Side-chain variants of an antibody Fv against a Bradyrhizobium DUF6869 protein

The surface covered by the antibody on its target, a DUF6869 domain-containing protein from Bradyrhizobium, was largely helical. It mixed aromatic and small nonpolar residues with acidic and basic side chains, and took in a short loop bearing a tryptophan.

Target sequence: MTNRHDLARAWIDYHRLPQREANAHPLFSAWETLDALVRDQPEAAWPIIRDLWALDPSDRMLALIAAGPVEDLLCQHGADFIGRIEQLARQEPVVRKMLGAVWGQSRMADDVWRRLKAVAGPSF

Starting Fv: VH: QVQLVQSGAEVKKPGASVKVSCKAFGYIFTHYYIHWVRQAPGQGLEWVGWIDPKNGKTNYAQKFQGRVTMTRDTSISTAYMELSRLRSDDTAVYYCARDLSSYLASAIWGQGTMVTVSS VL: DIQMTQSPSSVSASVGDRVTIACRASESVLYRLNWYQQRPGKAPQLLIYAAYVLYSGVPSRFSGSGSGTDFTLTINSLQPEDFATYYCQQSNSDAETFGGGTKLEIK

Predicted complex (target, then binder):
Amino acid sequence: MTNRHDLARAWIDYHRLPQREANAHPLFSAWETLDALVRDQPEAAWPIIRDLWALDPSDRMLALIAAGPVEDLLCQHGADFIGRIEQLARQEPVVRKMLGAVWGQSRMADDVWRRLKAVAGPSF
Amino acid sequence: QVQLVQSGAEVKKPGASVKVSCKAFGYIFTHYYIHWVRQAPGQGLEWVGWIDPKNGKTNYAQKFQGRVTMTRDTSISTAYMELSRLRSDDTAVYYCARDLSSYLASAIWGQGTMVTVSS
Amino acid sequence: DIQMTQSPSSVSASVGDRVTIACRASESVLYRLNWYQQRPGKAPQLLIYAAYVLYSGVPSRFSGSGSGTDFTLTINSLQPEDFATYYCQQSNSDAETFGGGTKLEIK
Repeated sequence: MTNRHDLARAWIDYHRLPQREANAHPLFSAWETLDALVRDQPEAAWPIIRDLWALDPSDRMLALIAAGPVEDLLCQHGADFIGRIEQLARQEPVVRKMLGAVWGQSRMADDVWRRLKAVAGPSF
Repeated sequence: QVQLVQSGAEVKKPGASVKVSCKAFGYIFTHYYIHWVRQAPGQGLEWVGWIDPKNGKTNYAQKFQGRVTMTRDTSISTAYMELSRLRSDDTAVYYCARDLSSYLASAIWGQGTMVTVSS
Repeated sequence: DIQMTQSPSSVSASVGDRVTIACRASESVLYRLNWYQQRPGKAPQLLIYAAYVLYSGVPSRFSGSGSGTDFTLTINSLQPEDFATYYCQQSNSDAETFGGGTKLEIK
């Protein structure tokens, strides 16, 4: 991965592959890399995560983005990112929709969960 | 190599408690949840709960509330599950498993610990 | 809690066959559905997460499909090592639940 857009594209491509056509090994490294960034370098992960829904706003992909990197970001670093999530939700209908698929109440700080649910669209 | 190694088999009387250990190798213990899943002989898998090793937060299946306690010792990368007031239908293999963070999918499993409860 | 129903509970098949296993949730779990394989005497192993994303190292003859409440695991061209029990698991709620399992036996 040579830049954040390449990583976001690879992550999307990994989650699009038909099972029979998958050479999953090279693209799975994109999954592993983003997972590690969300945990260890969330500021570096943030612009990559935003690229994900820009690259593929389909319902299926929004649900995967929500349940994966977005939920992990909020569970692990919610205090630092909930404000940015709220700002995006005011500006972008796709973000409000995607947030409706975020779960993790038992894993999030109560304040983060409450603020998330206040801006999220309906569960889909 | 990433692996989870569990404590050995236990035989207990009804009313007793059991504490199963799960030692993690090959990854940073505090980065992933540990799930506990049990399987009675000839039966399916039943989720017991998870623990976040970073902060000790737990989430238990309702069936086990009040009888299960999950703990960890980060200095030795070990998770524990204690089940109290044992009864014969608690006889099962107890697995620990490390998830993928996302999707709460259990990717790495311990070898299992047989707990037999008999009079 | 969300109940997960697997069908069939058992199936007999031959090497080279295509097998389909179904899993149904009592309410929507979106794409938060995982599949596991358990060979006799062994711990379970993750096959598929997020309904159809193949876990690293899993052979491409395995595939998953579905969303919401209805999910399918398909095994194309069965191999001898595929005779095992298969479980689905939902993770869309605080109370994770497994299906009852499907035992795949050699014919």

All structures and effects were computed, by comparing predicted interfaces, and none was measured. Numbering runs sequentially along each chain. Antibody residues carry the label VH or VL, and unlabelled residues belong to the target.

The first design carried VH K57Y, replacing a lysine that hydrogen-bonded to the backbone of the target's Ser106. With this mutation, the Fv was predicted to bind far less strongly than the start. The tyrosine made no lasting contact, which suggested that a rigid ring could not reach the backbone as the flexible lysine had.

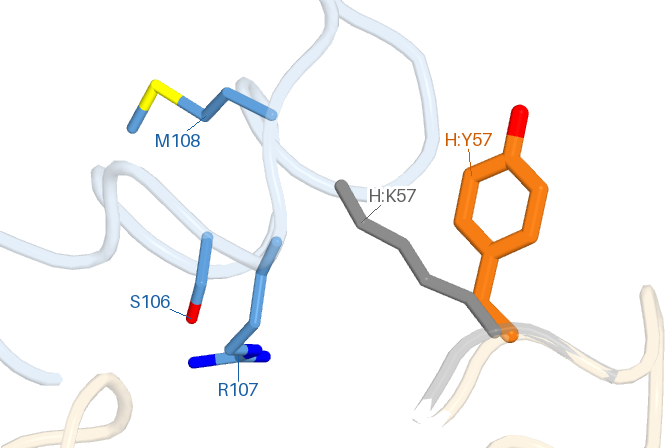
VH K57Y is shown near Ser106 and Arg107, with the old side chain gray, the new one orange and target residues blue. In every panel, a dashed line is a polar contact in that particular model; the description keeps to bonds found in a majority of the models.

VL R32Y+S93L changed two loops. VL Arg32 had lain against Ala67 and Trp103, formed a salt bridge with Glu71 and hydrogen-bonded to the Ala101 backbone, while VL Ser93 only grazed Trp103. Predicted binding worsened greatly. The variant could not be placed reliably on the target, so its contacts were uncertain. Losing the arginine was a plausible cause, although neither mutation was tested alone.

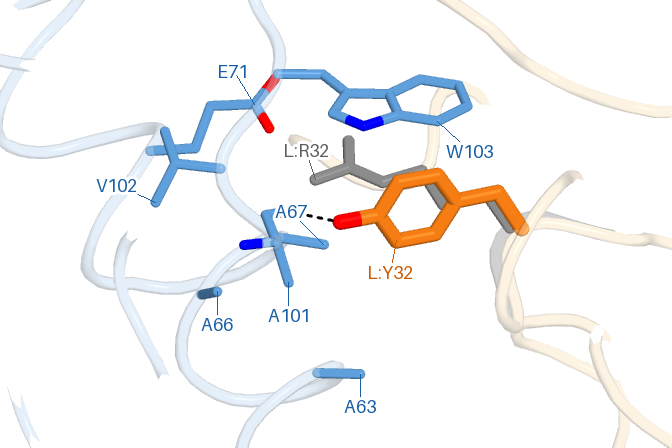
VL R32Y is shown with the target's Ala67, Glu71, Ala101 and Trp103.

VH K57R exchanged the lysine bonded to the Ser106 backbone for another basic residue. Computed affinity stood about level with that of the start, and the lysine was retained. Arginine bonded to the neighboring Arg107 backbone instead, consistent with a preference for a long, flexible hydrogen-bond donor.

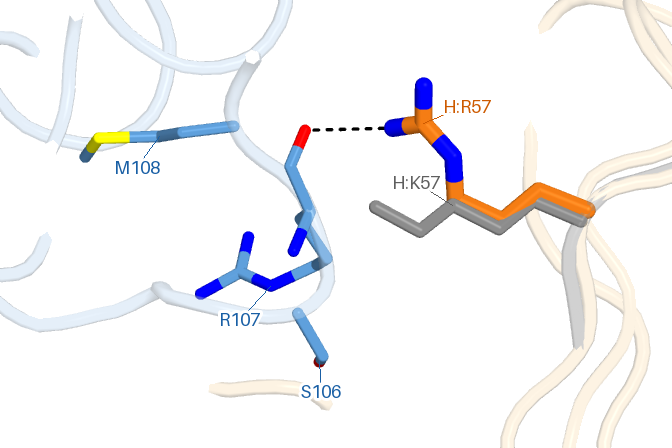
VH K57R is shown beside the target's Ser106, Arg107 and Met108.

VL L54Q replaced a leucine that rested on Gln19 and bonded through its own backbone to Tyr14. So mutated, the Fv was expected to bind about as strongly, and the change was set aside. Glutamine merely brushed Gln19 and Asn23, so the original contacts probably contributed little.

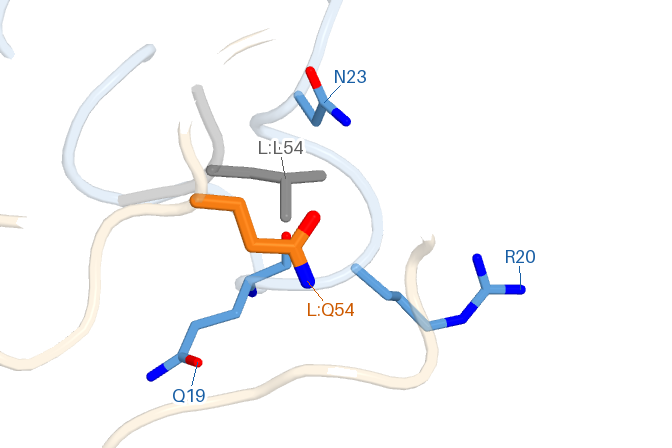
VL L54Q is shown near the target's Gln19, Arg20 and Asn23.

VL R32M+N92L removed the arginine paired with Glu71 and an asparagine that scarcely reached Trp103. Modelled binding worsened sharply. Methionine kept the Ala67 contact but lost those with Glu71, Ala101 and Trp103, while the leucine packed against Trp103 and bonded to it through the main chain. These gains apparently could not replace the arginine's charge and hydrogen bonding, though the two effects were not separated.

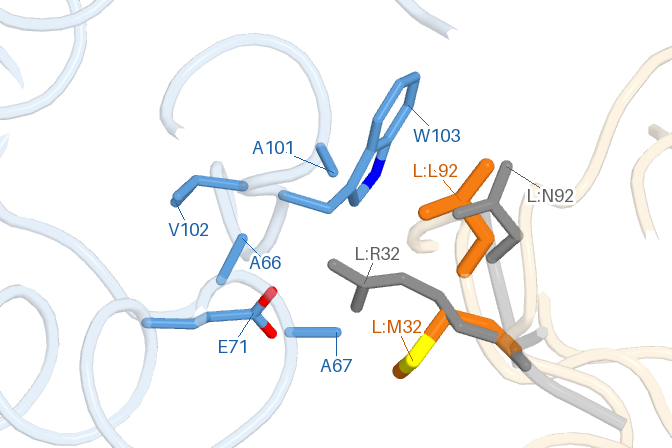
VL R32M+N92L is shown with the target's Ala67, Glu71, Ala101 and Trp103.

VH L100N put a polar side chain where leucine had leaned on Trp31. Predicted affinity remained near that of the start, still the best design so far. Asparagine made only glancing contact with Trp31 and Asp35, implying that the leucine's packing was dispensable.

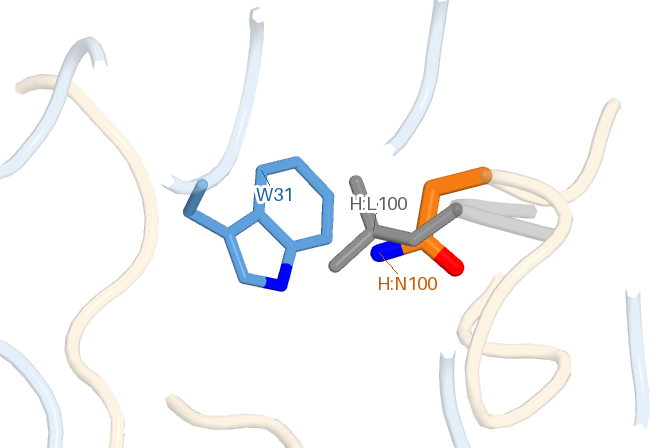
VH L100N is shown beside the target's Trp31.

VH H31E replaced a histidine that lay against Arg39 and hydrogen-bonded to it. The resulting Fv was predicted to bind less strongly. Glutamate formed a salt bridge with Arg39 but also came close to Asp40, and repulsion between the two acids probably outweighed the new pairing.

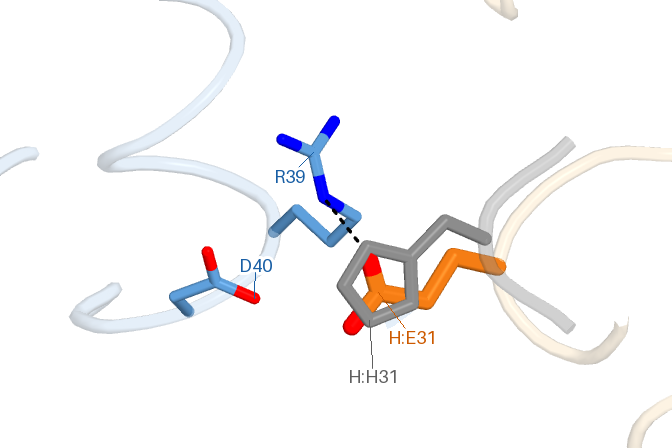
VH H31E is shown with the target's Arg39 and Asp40.

VH S102F enlarged a serine that touched Gly68 and hydrogen-bonded to Asp72. Computed binding improved, and this became the best design so far. The ring settled among Trp31, Leu34, Asp35, Gly68, Pro69 and Asp72, and new hydrogen bonds included VH Ser101 to Asp35 and VH Asn59 to Ser106. Phenylalanine seemed to fill a hollow between helices, burying enough surface to repay the loss of the serine's bond.

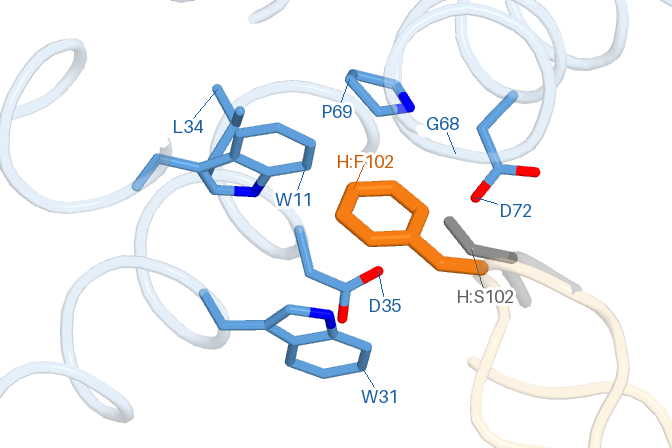
VH S102F is shown among the target's Trp31, Leu34, Asp35, Gly68, Pro69 and Asp72.

On that background, VL Y31A shortened a tyrosine that covered Arg60 and Ala63. Predicted affinity fell below that of the best design so far. Alanine only skimmed Leu64, and a new contact between VL Leu30 and Phe124 apparently did not make up for the missing ring.

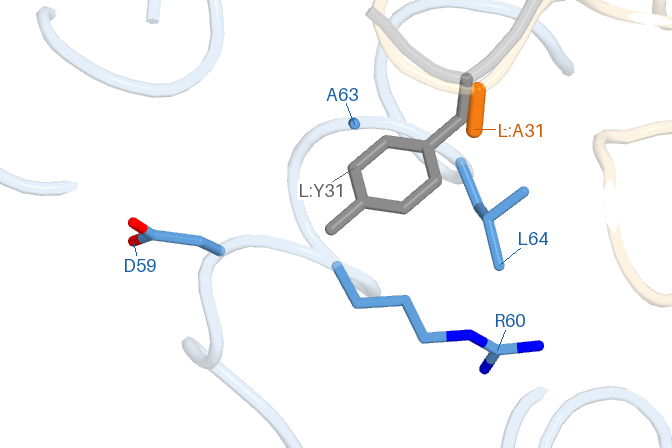
VL Y31A is shown near the target's Arg60, Ala63 and Leu64.

VL S93P altered a serine that had no persistent target contact in the best design so far. With proline there, the Fv was expected to bind far more strongly, and the mutation was carried forward. Proline packed against Gly104 and Arg107 and bonded through its backbone to Ser106. Its neighbor VL Asp94 traded packing on Ser106 for contact with Gly104 and a bond to the Gln105 backbone, while VH Lys57 came to rest on Arg107. Because proline restricts backbone rotation, it may have held the loop in a shape that matched the target.

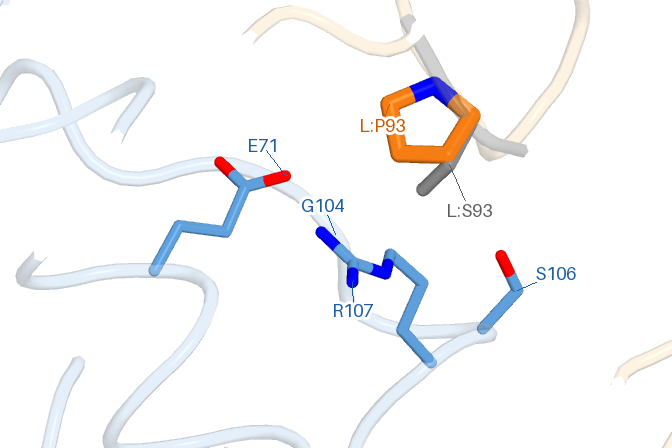
VL S93P is shown with the target's Gly104, Ser106 and Arg107.

VH H31N substituted a neutral amide for the histidine on Arg39. Predicted binding held, and the histidine stayed. Asparagine still lay against Arg39, now bonding through its backbone. Tolerance of an uncharged residue supported the inference that glutamate had suffered from its charge.

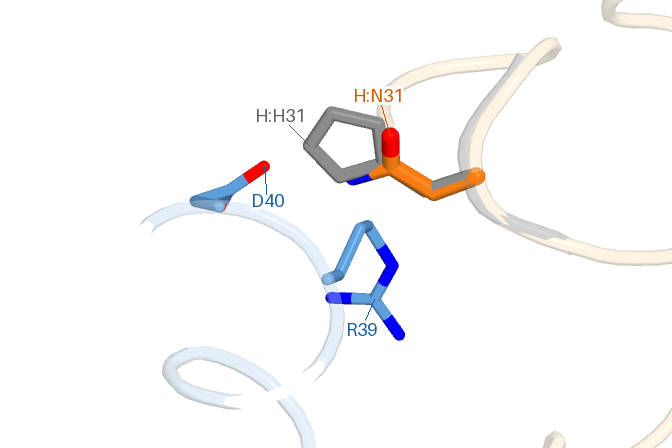
VH H31N is shown beside the target's Arg39 and Asp40.

VH L100T + VL V53L changed the leucine on Trp31 and a valine on Tyr14. Computed affinity rose above that of the best design so far, and both mutations were kept. Threonine hardly met Trp31, the new leucine stayed on Tyr14, and the framework residue VL Tyr49 gained packing against Trp31. The smaller threonine may have made room, or the larger leucine may have fitted better; neither could be credited alone.

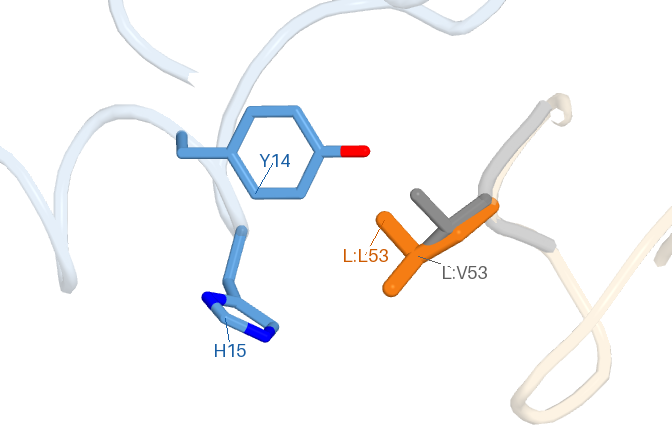
VL V53L is shown with the target's Tyr14 and His15.

VH Y33L removed a tyrosine that packed against Arg107 and hydrogen-bonded to it. The Fv was predicted to bind about as strongly as before, and the mutation was not adopted. Leucine scarcely reached Arg107, and VH His31 lost its bond to Arg39. New contacts from VL Leu30 to Ala63 and from the VL Gly57 backbone to Asn23 may have compensated.

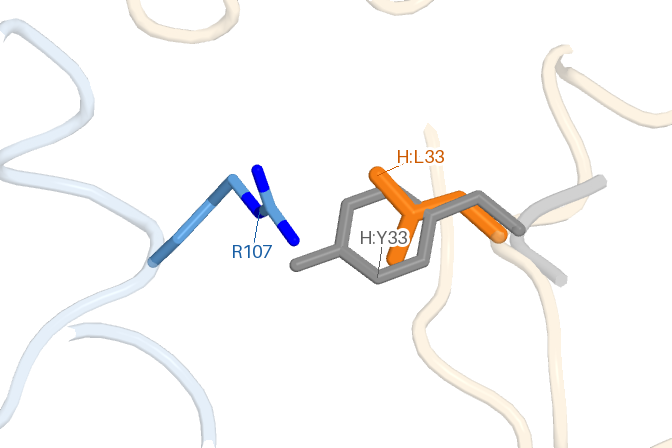
VH Y33L is shown beside the target's Arg107.

VH F102V + VL R32D replaced both the ring lodged between helices and the arginine paired with Glu71. Modelled binding worsened greatly. Valine kept contact with Trp31, Asp35 and Gly68 but lost Leu34, Pro69 and Asp72. Aspartate, unable to pair with another acid, only grazed Ala67 and Trp103. Both losses probably mattered, in unknown proportion.

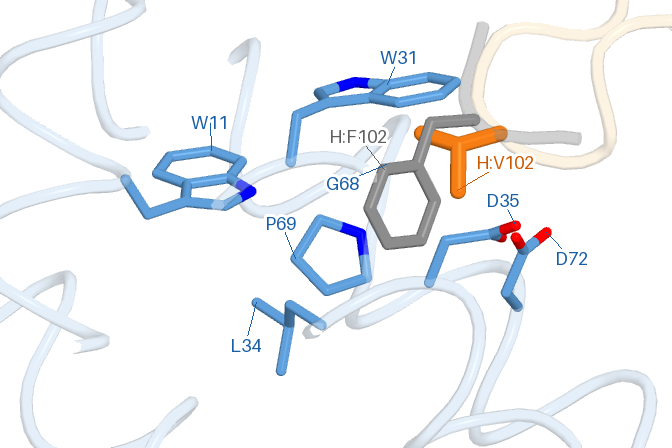
VH F102V is shown among the target's Trp31, Leu34, Asp35, Gly68, Pro69 and Asp72.

VH S106L + VL E96P changed two residues that had no stable hold on the target. Predicted affinity stood about level with that of the best design so far, and neither mutation was kept. The new residues likewise made no steady contact. Elsewhere, hydrogen bonds to the target's Arg39 and Ser106 were lost and one to Asn23 was gained, shifts that did not clearly explain the result.

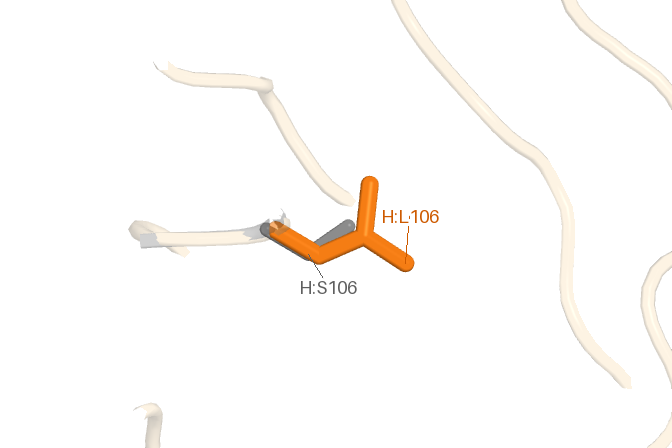
VH S106L is shown with no target residue near enough to be drawn.

The best design overall combined VH L100T+S102F with VL V53L+S93P. Its interface was modelled with confidence, and it was predicted to bind far more strongly than the start.

Final Fv: VH: QVQLVQSGAEVKKPGASVKVSCKAFGYIFTHYYIHWVRQAPGQGLEWVGWIDPKNGKTNYAQKFQGRVTMTRDTSISTAYMELSRLRSDDTAVYYCARDTSFYLASAIWGQGTMVTVSS VL: DIQMTQSPSSVSASVGDRVTIACRASESVLYRLNWYQQRPGKAPQLLIYAAYLLYSGVPSRFSGSGSGTDFTLTINSLQPEDFATYYCQQSNPDAETFGGGTKLEIK

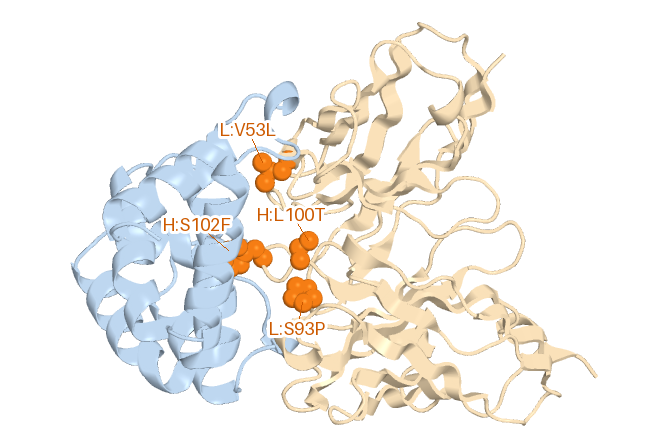
The final complex is shown with the target pale blue, the Fv pale orange and side chains that differ from the start as orange spheres.

Against this target, the predictions favored a large aromatic ring at VH 102, between Trp31 and Pro69, and a proline at VL 93, against the stretch from Gly104 to Arg107. They also favored keeping tyrosine at VL 31 over Arg60 and Ala63, a long basic side chain at VH 57, and arginine at VL 32 opposite Glu71, although that arginine was only ever replaced alongside another mutation. Threonine at VH 100 and leucine at VL 53 helped as a pair, while VH 33 and VL 54 tolerated the substitutions tried. The predictions argued against an acid at VH 31 near Asp40, a tyrosine at VH 57, and designs that gave up the Glu71 salt bridge or trimmed the rings at VL 31 and VH 102.